# Designing a minibinder against DltE

The starting design was a 79-residue helical minibinder set against the putative oxidoreductase DltE from Bacteroidota. All structures and effects on binding described here were computed, not measured.

Target sequence: MINVTSGLAFVPYTKVPVYSATKAFFHSFTLSLQYLLQSKNIEVIEIIPPALNTDLGGKGLHDAAPPVSDFIQAIFNQLQAGKTELTFSFSEVLVKANPEELKSAFQRLNPS

Starting binder sequence: QEEDKKSDSFLIYKELGEELEKDKSKKSKKILKLFSKSQEPGQIKLDRVAQKPGGDNAEEFFKIIKEMVKKAEKIIKNA

The binder's second helix laid Ile12, Leu16 and Leu20 along a hydrophobic target surface that included Val4, Phe71 and Phe76, and its third reached target Leu79 and Gln80. Its fourth and fifth helices followed the target from Val18 to Lys40, with binder Asp47 forming a salt bridge to target Lys23.

Each trial edited the incumbent, the best binder so far.

## Trial 1

Valine went in place of Lys37 and lysine in place of Ile75. Both original residues lay by target Met1, Lys37 only grazing it. With these edits, the modelled complex appeared about as stable as the incumbent's, and neither was kept.

Each replacement met Met1 much as before. Lysine's long carbon chain may have stood in for isoleucine.

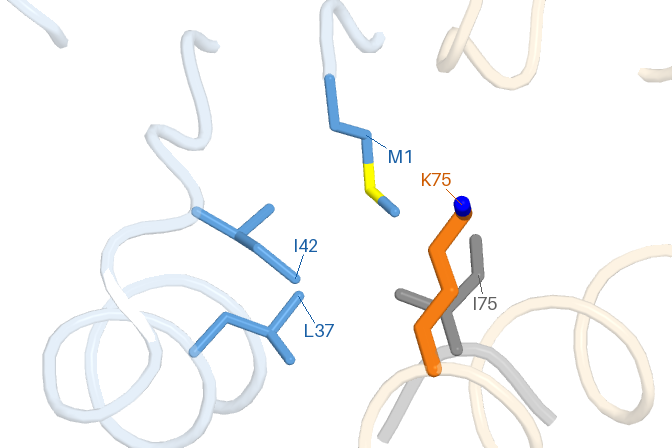
Lysine (orange) in place of Ile75 (gray), with target Met1, Leu37 and Ile42 in blue. The close-ups each come from a single predicted structure, whose polar contacts are dashed; some don't hold up in repeat predictions, and the text doesn't count them.

## Trial 2

Histidine went in place of Ile12, which nestled among target Val4, Ile47, Pro49, Leu52 and Phe71, and methionine in place of Leu20, which touched target Phe76. Predicted binding fell sharply, and the incumbent stayed.

The variant could not be placed reliably on the target. Burying polar histidine in a hydrophobic pocket was a plausible cause, though the edits were not separated.

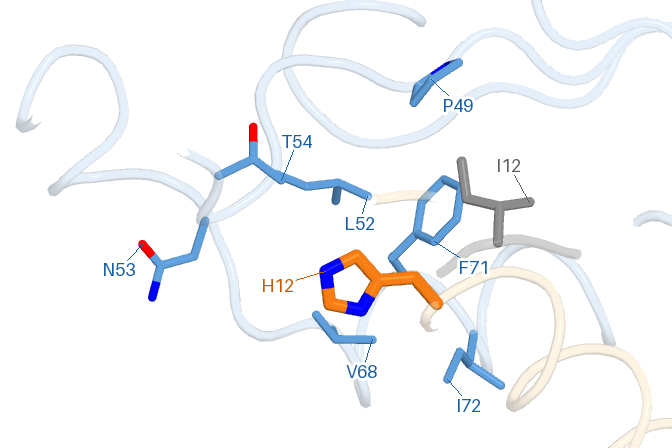
Histidine in place of Ile12, with target Pro49, Leu52 and Phe71.

## Trial 3

Histidine went in place of Leu46, which rested on target Thr22 and Phe26. This left the predicted hold about as it was, and leucine remained.

Histidine kept both contacts, hydrogen-bonded to Thr22 and reached target Tyr19 and Lys23. This partly polar site apparently accommodated either side chain.

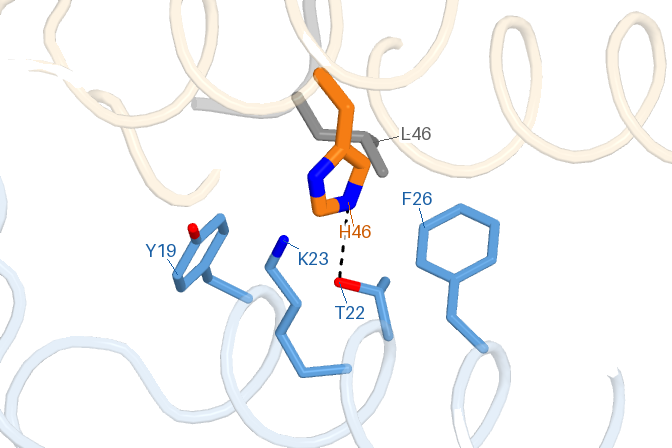
Histidine in place of Leu46, with target Tyr19, Thr22, Lys23 and Phe26.

## Trial 4

Isoleucine went in place of Leu46 and phenylalanine in place of Met68, both positions bordering target Phe26. The pair was strongly detrimental to predicted binding and was dropped.

Isoleucine preserved leucine's contacts, while phenylalanine spread across target Phe25, Phe26 and Phe29. Binder Asp47 lost its hydrogen bond to target Tyr19, so the stiffer side chains may have disturbed how the helices sat.

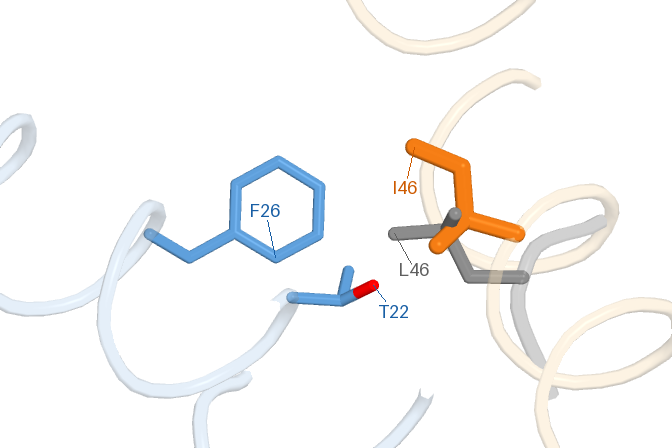
Isoleucine in place of Leu46, with target Thr22 and Phe26.

## Trial 5

Isoleucine went in place of Lys27, which lay against target Gln80 and hydrogen-bonded to its backbone. The variant was predicted to perform worse than the incumbent and was set aside.

Isoleucine still touched Gln80, but its side chain could not donate a hydrogen bond, which probably explained the decline.

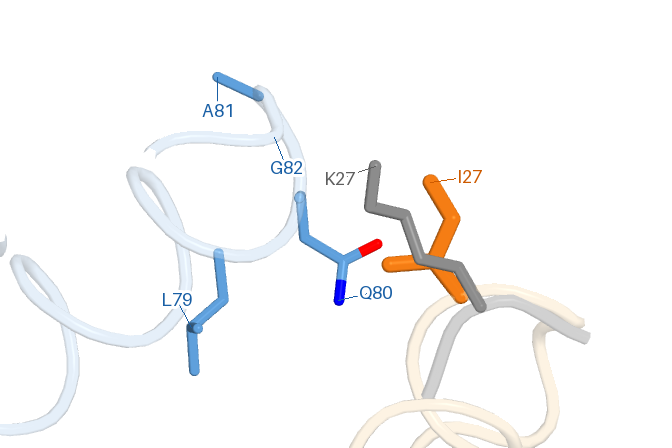
Isoleucine in place of Lys27, with target Leu79 and Gln80.

## Trial 6

Histidine went in place of Phe61, which contacted target Val18, Tyr19 and Thr22, and leucine in place of Ile75, beside target Met1. Carrying both, the modelled complex appeared more stable, and this design became the incumbent.

Histidine kept the same partners, while leucine only brushed target Met1, Leu37 and Lys40. Binder Asp8 traded its hydrogen bond to target Thr54 for bonds to the target backbone at Leu52 and Asn53. A smaller, more polar ring may have suited position 61, but neither edit was tested alone.

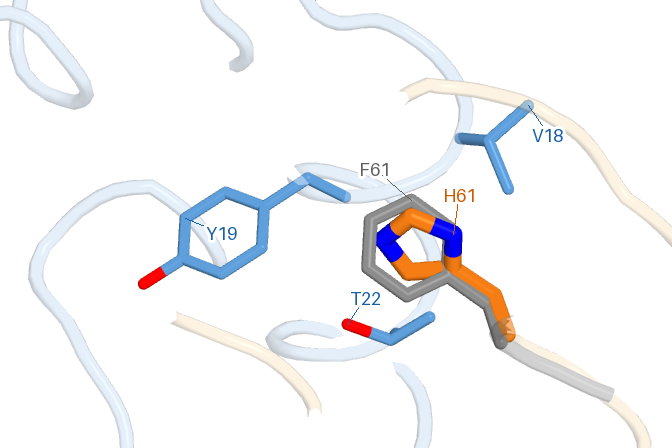
Histidine in place of Phe61, with target Val18, Tyr19 and Thr22.

## Trial 7

Tyrosine went in place of Ile12, in the pocket around target Val4, Ile47 and Phe71. Computed binding dropped steeply, so isoleucine stayed.

Tyrosine touched target Pro49, Pro50 and Phe71 but lost Val4, Ile47 and Leu52, and the binder shifted. Like histidine earlier, it was probably too polar and poorly shaped for this pocket.

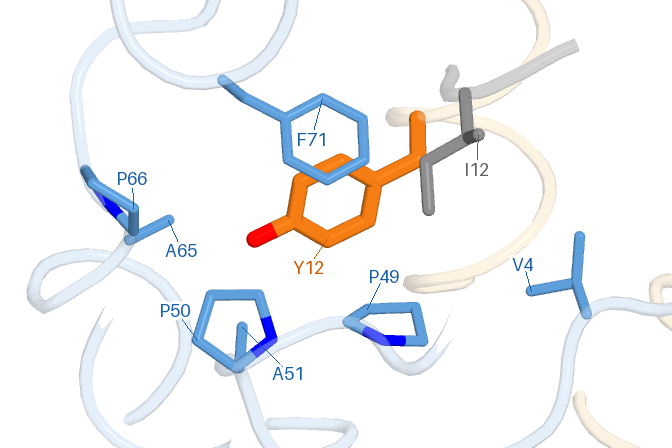
Tyrosine in place of Ile12, with target Val4, Pro49, Pro50 and Phe71.

## Trial 8

Aspartate went in place of Leu34, which covered target Ile2, Glu43 and Ile45, and glycine in place of Asp56, a loop residue hydrogen-bonded to the target backbone at Val18 and Tyr19. The edits left the predicted hold looser and were discarded.

The new aspartate merely skimmed target Met1, and glycine made no lasting contact. Either loss could have mattered: leucine had shielded a largely hydrophobic strand surface, and Asp56 had apparently capped the start of a target helix.

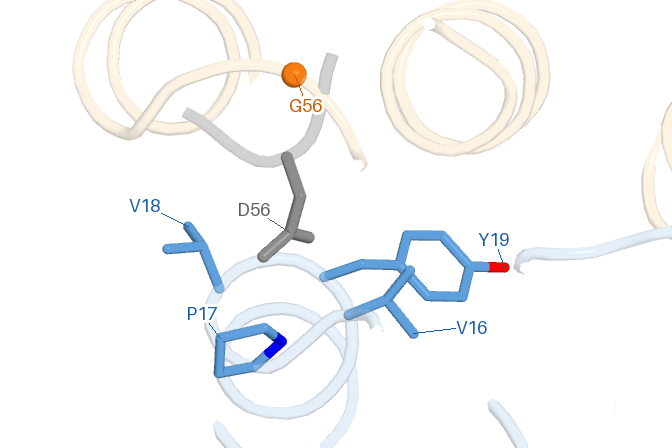
Glycine in place of Asp56, with target Val16, Pro17, Val18 and Tyr19.

## Trial 9

Asparagine went in place of Asp47, the partner of target Tyr19 and Lys23, and valine in place of Ile76, which leaned on target Leu33. The combination was predicted to be highly detrimental, and the incumbent stood.

Neutral asparagine kept the hydrogen bond to Tyr19 but lost the salt bridge, while valine met target Leu37 instead of Leu33. The missing charge likely contributed, though the altered packing could have too.

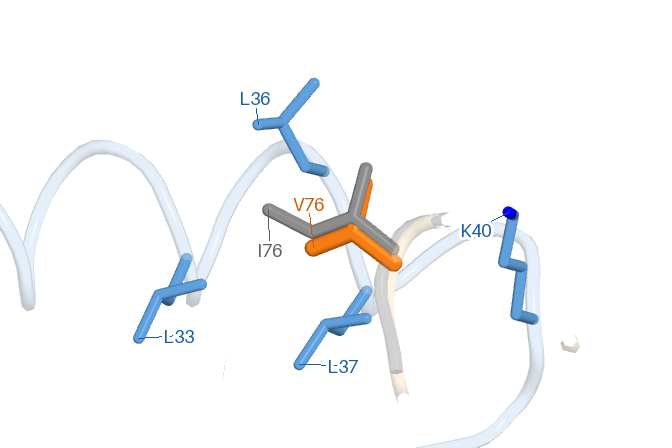
Valine in place of Ile76, with target Leu33, Leu37 and Lys40.

## Trial 10

Valine went in place of Ile65, which sat against target Thr22, Phe25 and Phe26. The variant performed better in the prediction and became the incumbent.

Valine reached the same residues with one carbon fewer, and binder Tyr13 gained a hydrogen bond to the backbone of target Val4. The trim may have eased a tight fit, although the local contacts offered no clear explanation.

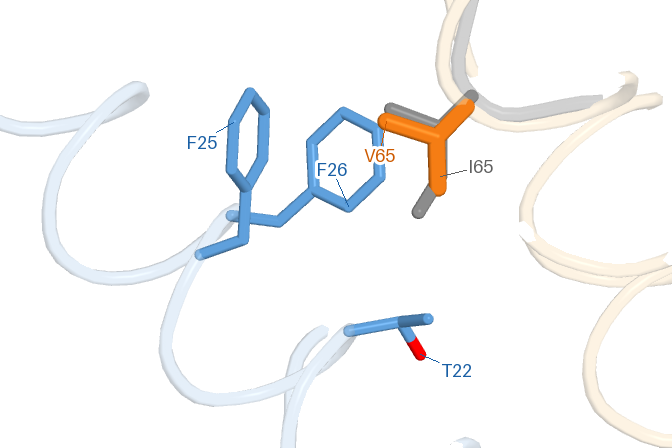
Valine in place of Ile65, with target Thr22, Phe25 and Phe26.

## Trial 11

Leucine went in place of Lys27, the hydrogen-bond donor to target Gln80, and glycine in place of Ala72, which faced target Phe29 and Leu33. The modelled complex appeared far less stable than the incumbent's, and both edits were dropped.

No dependable binding arrangement emerged. Leucine could not supply lysine's hydrogen bond, and glycine tends to weaken helices, so both may have hurt.

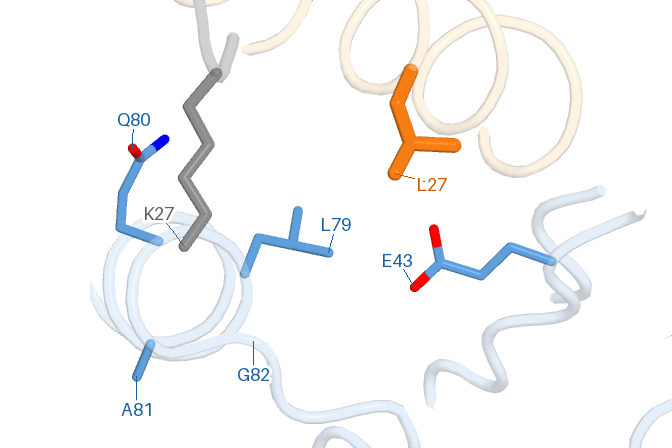
Leucine in place of Lys27, overlaid on the earlier design's pose, with target Leu79 and Gln80.

## Trial 12

Isoleucine went in place of Ser9, next to target Val4, and tyrosine in place of Gln43, which hydrogen-bonded to target Asn3 and Lys23. Predicted binding went down, and neither was kept.

Isoleucine stayed by Val4, and tyrosine lay against target Asn3, Val4 and Phe26 without glutamine's hydrogen bonds. The added bulk seemingly did not repay the lost polar contacts.

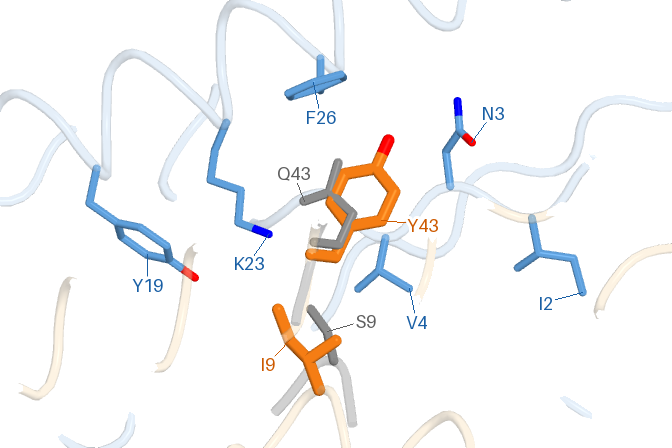
Tyrosine in place of Gln43 and isoleucine in place of Ser9, with target Asn3, Val4, Lys23 and Phe26.

## Trial 13

Glutamine went in place of Glu19, which touched target Ile72 and Phe76, and alanine in place of Leu46, over target Thr22 and Phe26. This loosened the computed hold, and the incumbent remained.

Glutamine exchanged Ile72 for a hydrogen bond to target Gln73, while alanine hardly reached the target. Since histidine had been tolerated at position 46, lost volume there was a reasonable suspect.

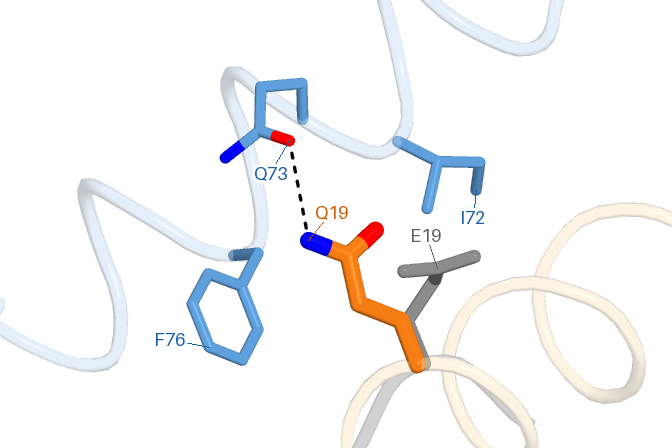
Glutamine in place of Glu19, with target Ile72, Gln73 and Phe76.

## Trial 14

Glutamine went in place of Asp47, salt-bridged to target Lys23, and lysine in place of the terminal Ala79, which contacted target Lys40 and Ile42. The pair was severely detrimental to modelled binding and was rejected.

Glutamine stayed against target Tyr19 and hydrogen-bonded to target Asp55, while lysine found no stable partner. As with asparagine, removing the charge at position 47 was a likely cost.

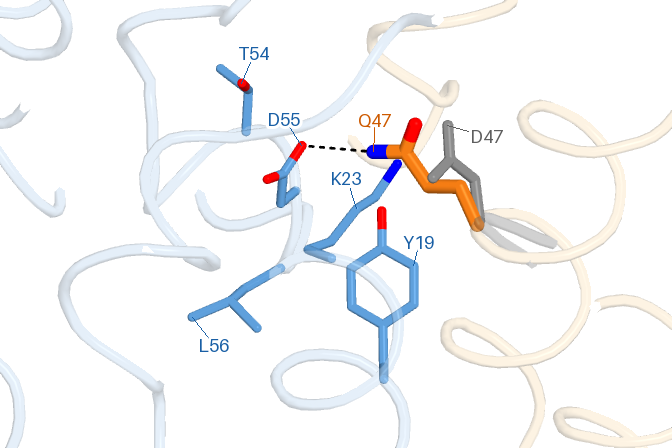
Glutamine in place of Asp47, with target Tyr19, Lys23 and Asp55.

## Trial 15

Aspartate went in place of Asn57, a loop residue grazing target Val18, and asparagine in place of Ala79, whose backbone hydrogen-bonded to target Lys40. The variant was predicted to outperform the incumbent and replaced it.

Both new residues made only glancing contact, but binder Asp56 regained target Pro17 and binder Ala58 regained target Val18. The loop may have settled better, though the edited residues' own contacts did not explain the gain.

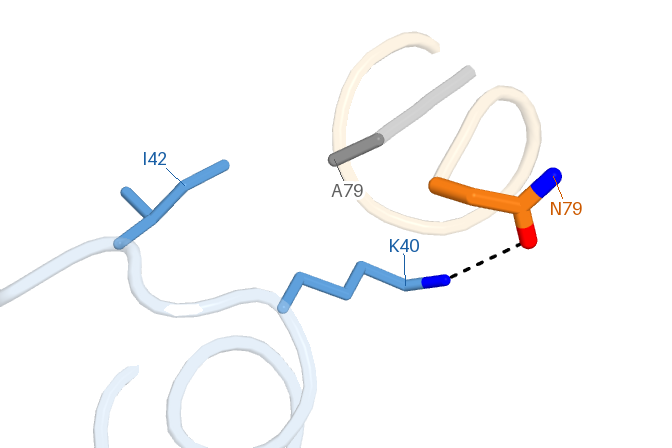
Asparagine in place of Ala79, with target Lys40 and Ile42.

## Trial 16

Phenylalanine went in place of Met68, against target Phe26, and histidine in place of Asn79, near target Lys40. The computed complex appeared much less stable, and the incumbent stayed.

Phenylalanine reached target Asn3, Phe26, Phe29 and Leu33, histidine held no contact, and binder Gln43 lost its hydrogen bond to target Lys23. Phe68 had now accompanied large losses alongside different edits, suggesting that its rigid ring crowded the interface.

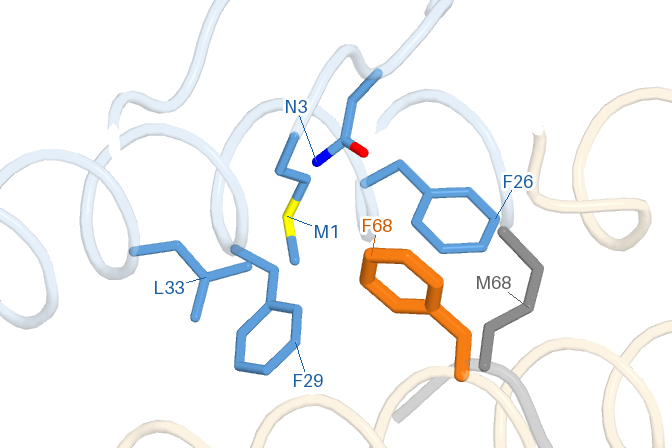
Phenylalanine in place of Met68, with target Asn3, Phe26, Phe29 and Leu33.

## Trial 17

Lysine went in place of Glu19, beside target Ile72, and glycine in place of Ala72, against target Phe29 and Leu33. Predicted binding fell a long way, and neither edit was kept.

Lysine added contacts with target Gln73 and Phe76, including a hydrogen bond to Gln73, whereas glycine scarcely met alanine's partners. Together with trial 11, this cast suspicion on glycine, without excluding the charge reversal at position 19.

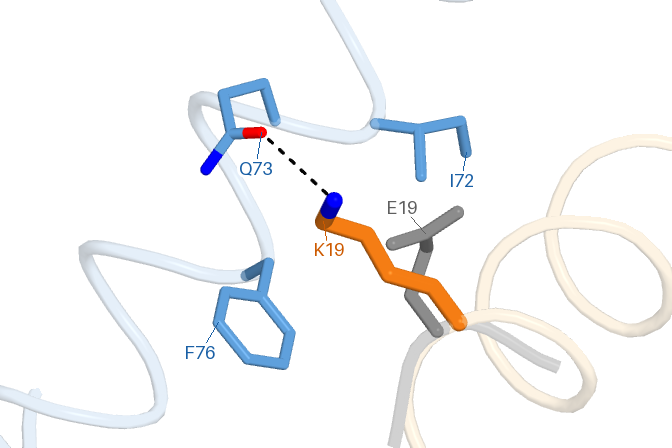
Lysine in place of Glu19, with target Ile72, Gln73 and Phe76.

## The final design and what the target wants

The best design came from trial 15 and was predicted to bind far better than the start, with a confidently modelled interface. Its new residues were Asp57, His61, Val65, Leu75 and Asn79.

Final binder sequence: QEEDKKSDSFLIYKELGEELEKDKSKKSKKILKLFSKSQEPGQIKLDRVAQKPGGDDAEEHFKIVKEMVKKAEKLIKNN

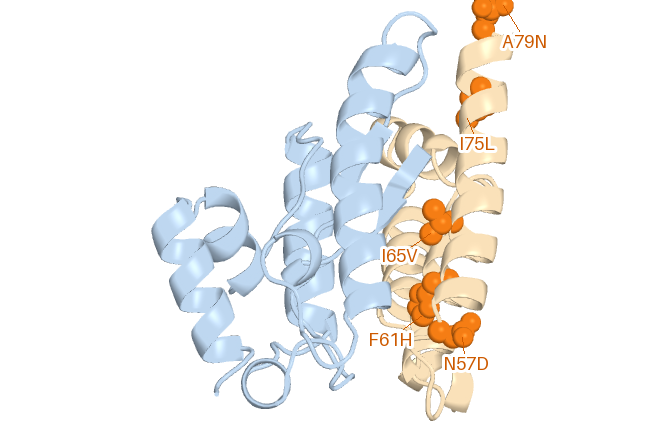
The final complex, with the target in pale blue, the binder in pale orange and the side chains that differ from the start as orange spheres.

The predictions favored nonpolar side chains sized to their sites. Single edits gave the clearest evidence: isoleucine at binder position 12, in the pocket by target Phe71, and valine at 65, against target Phe25 and Phe26. Paired edits suggested keeping binder Leu34, flexible Met68, small Ala72 and a leucine-sized residue at 46, with histidine suitable at 61.

Among polar contacts, they favored binder Lys27 bonding to target Gln80 and, less directly, binder Asp47 opposite target Lys23, along with the hydrogen bonds of binder Gln43 and Asp56. They argued against polar rings at 12, phenylalanine at 68, glycine at 72, aliphatic residues at 27 and neutral amides at 47. A side chain that touched more of the target did not necessarily improve predicted binding.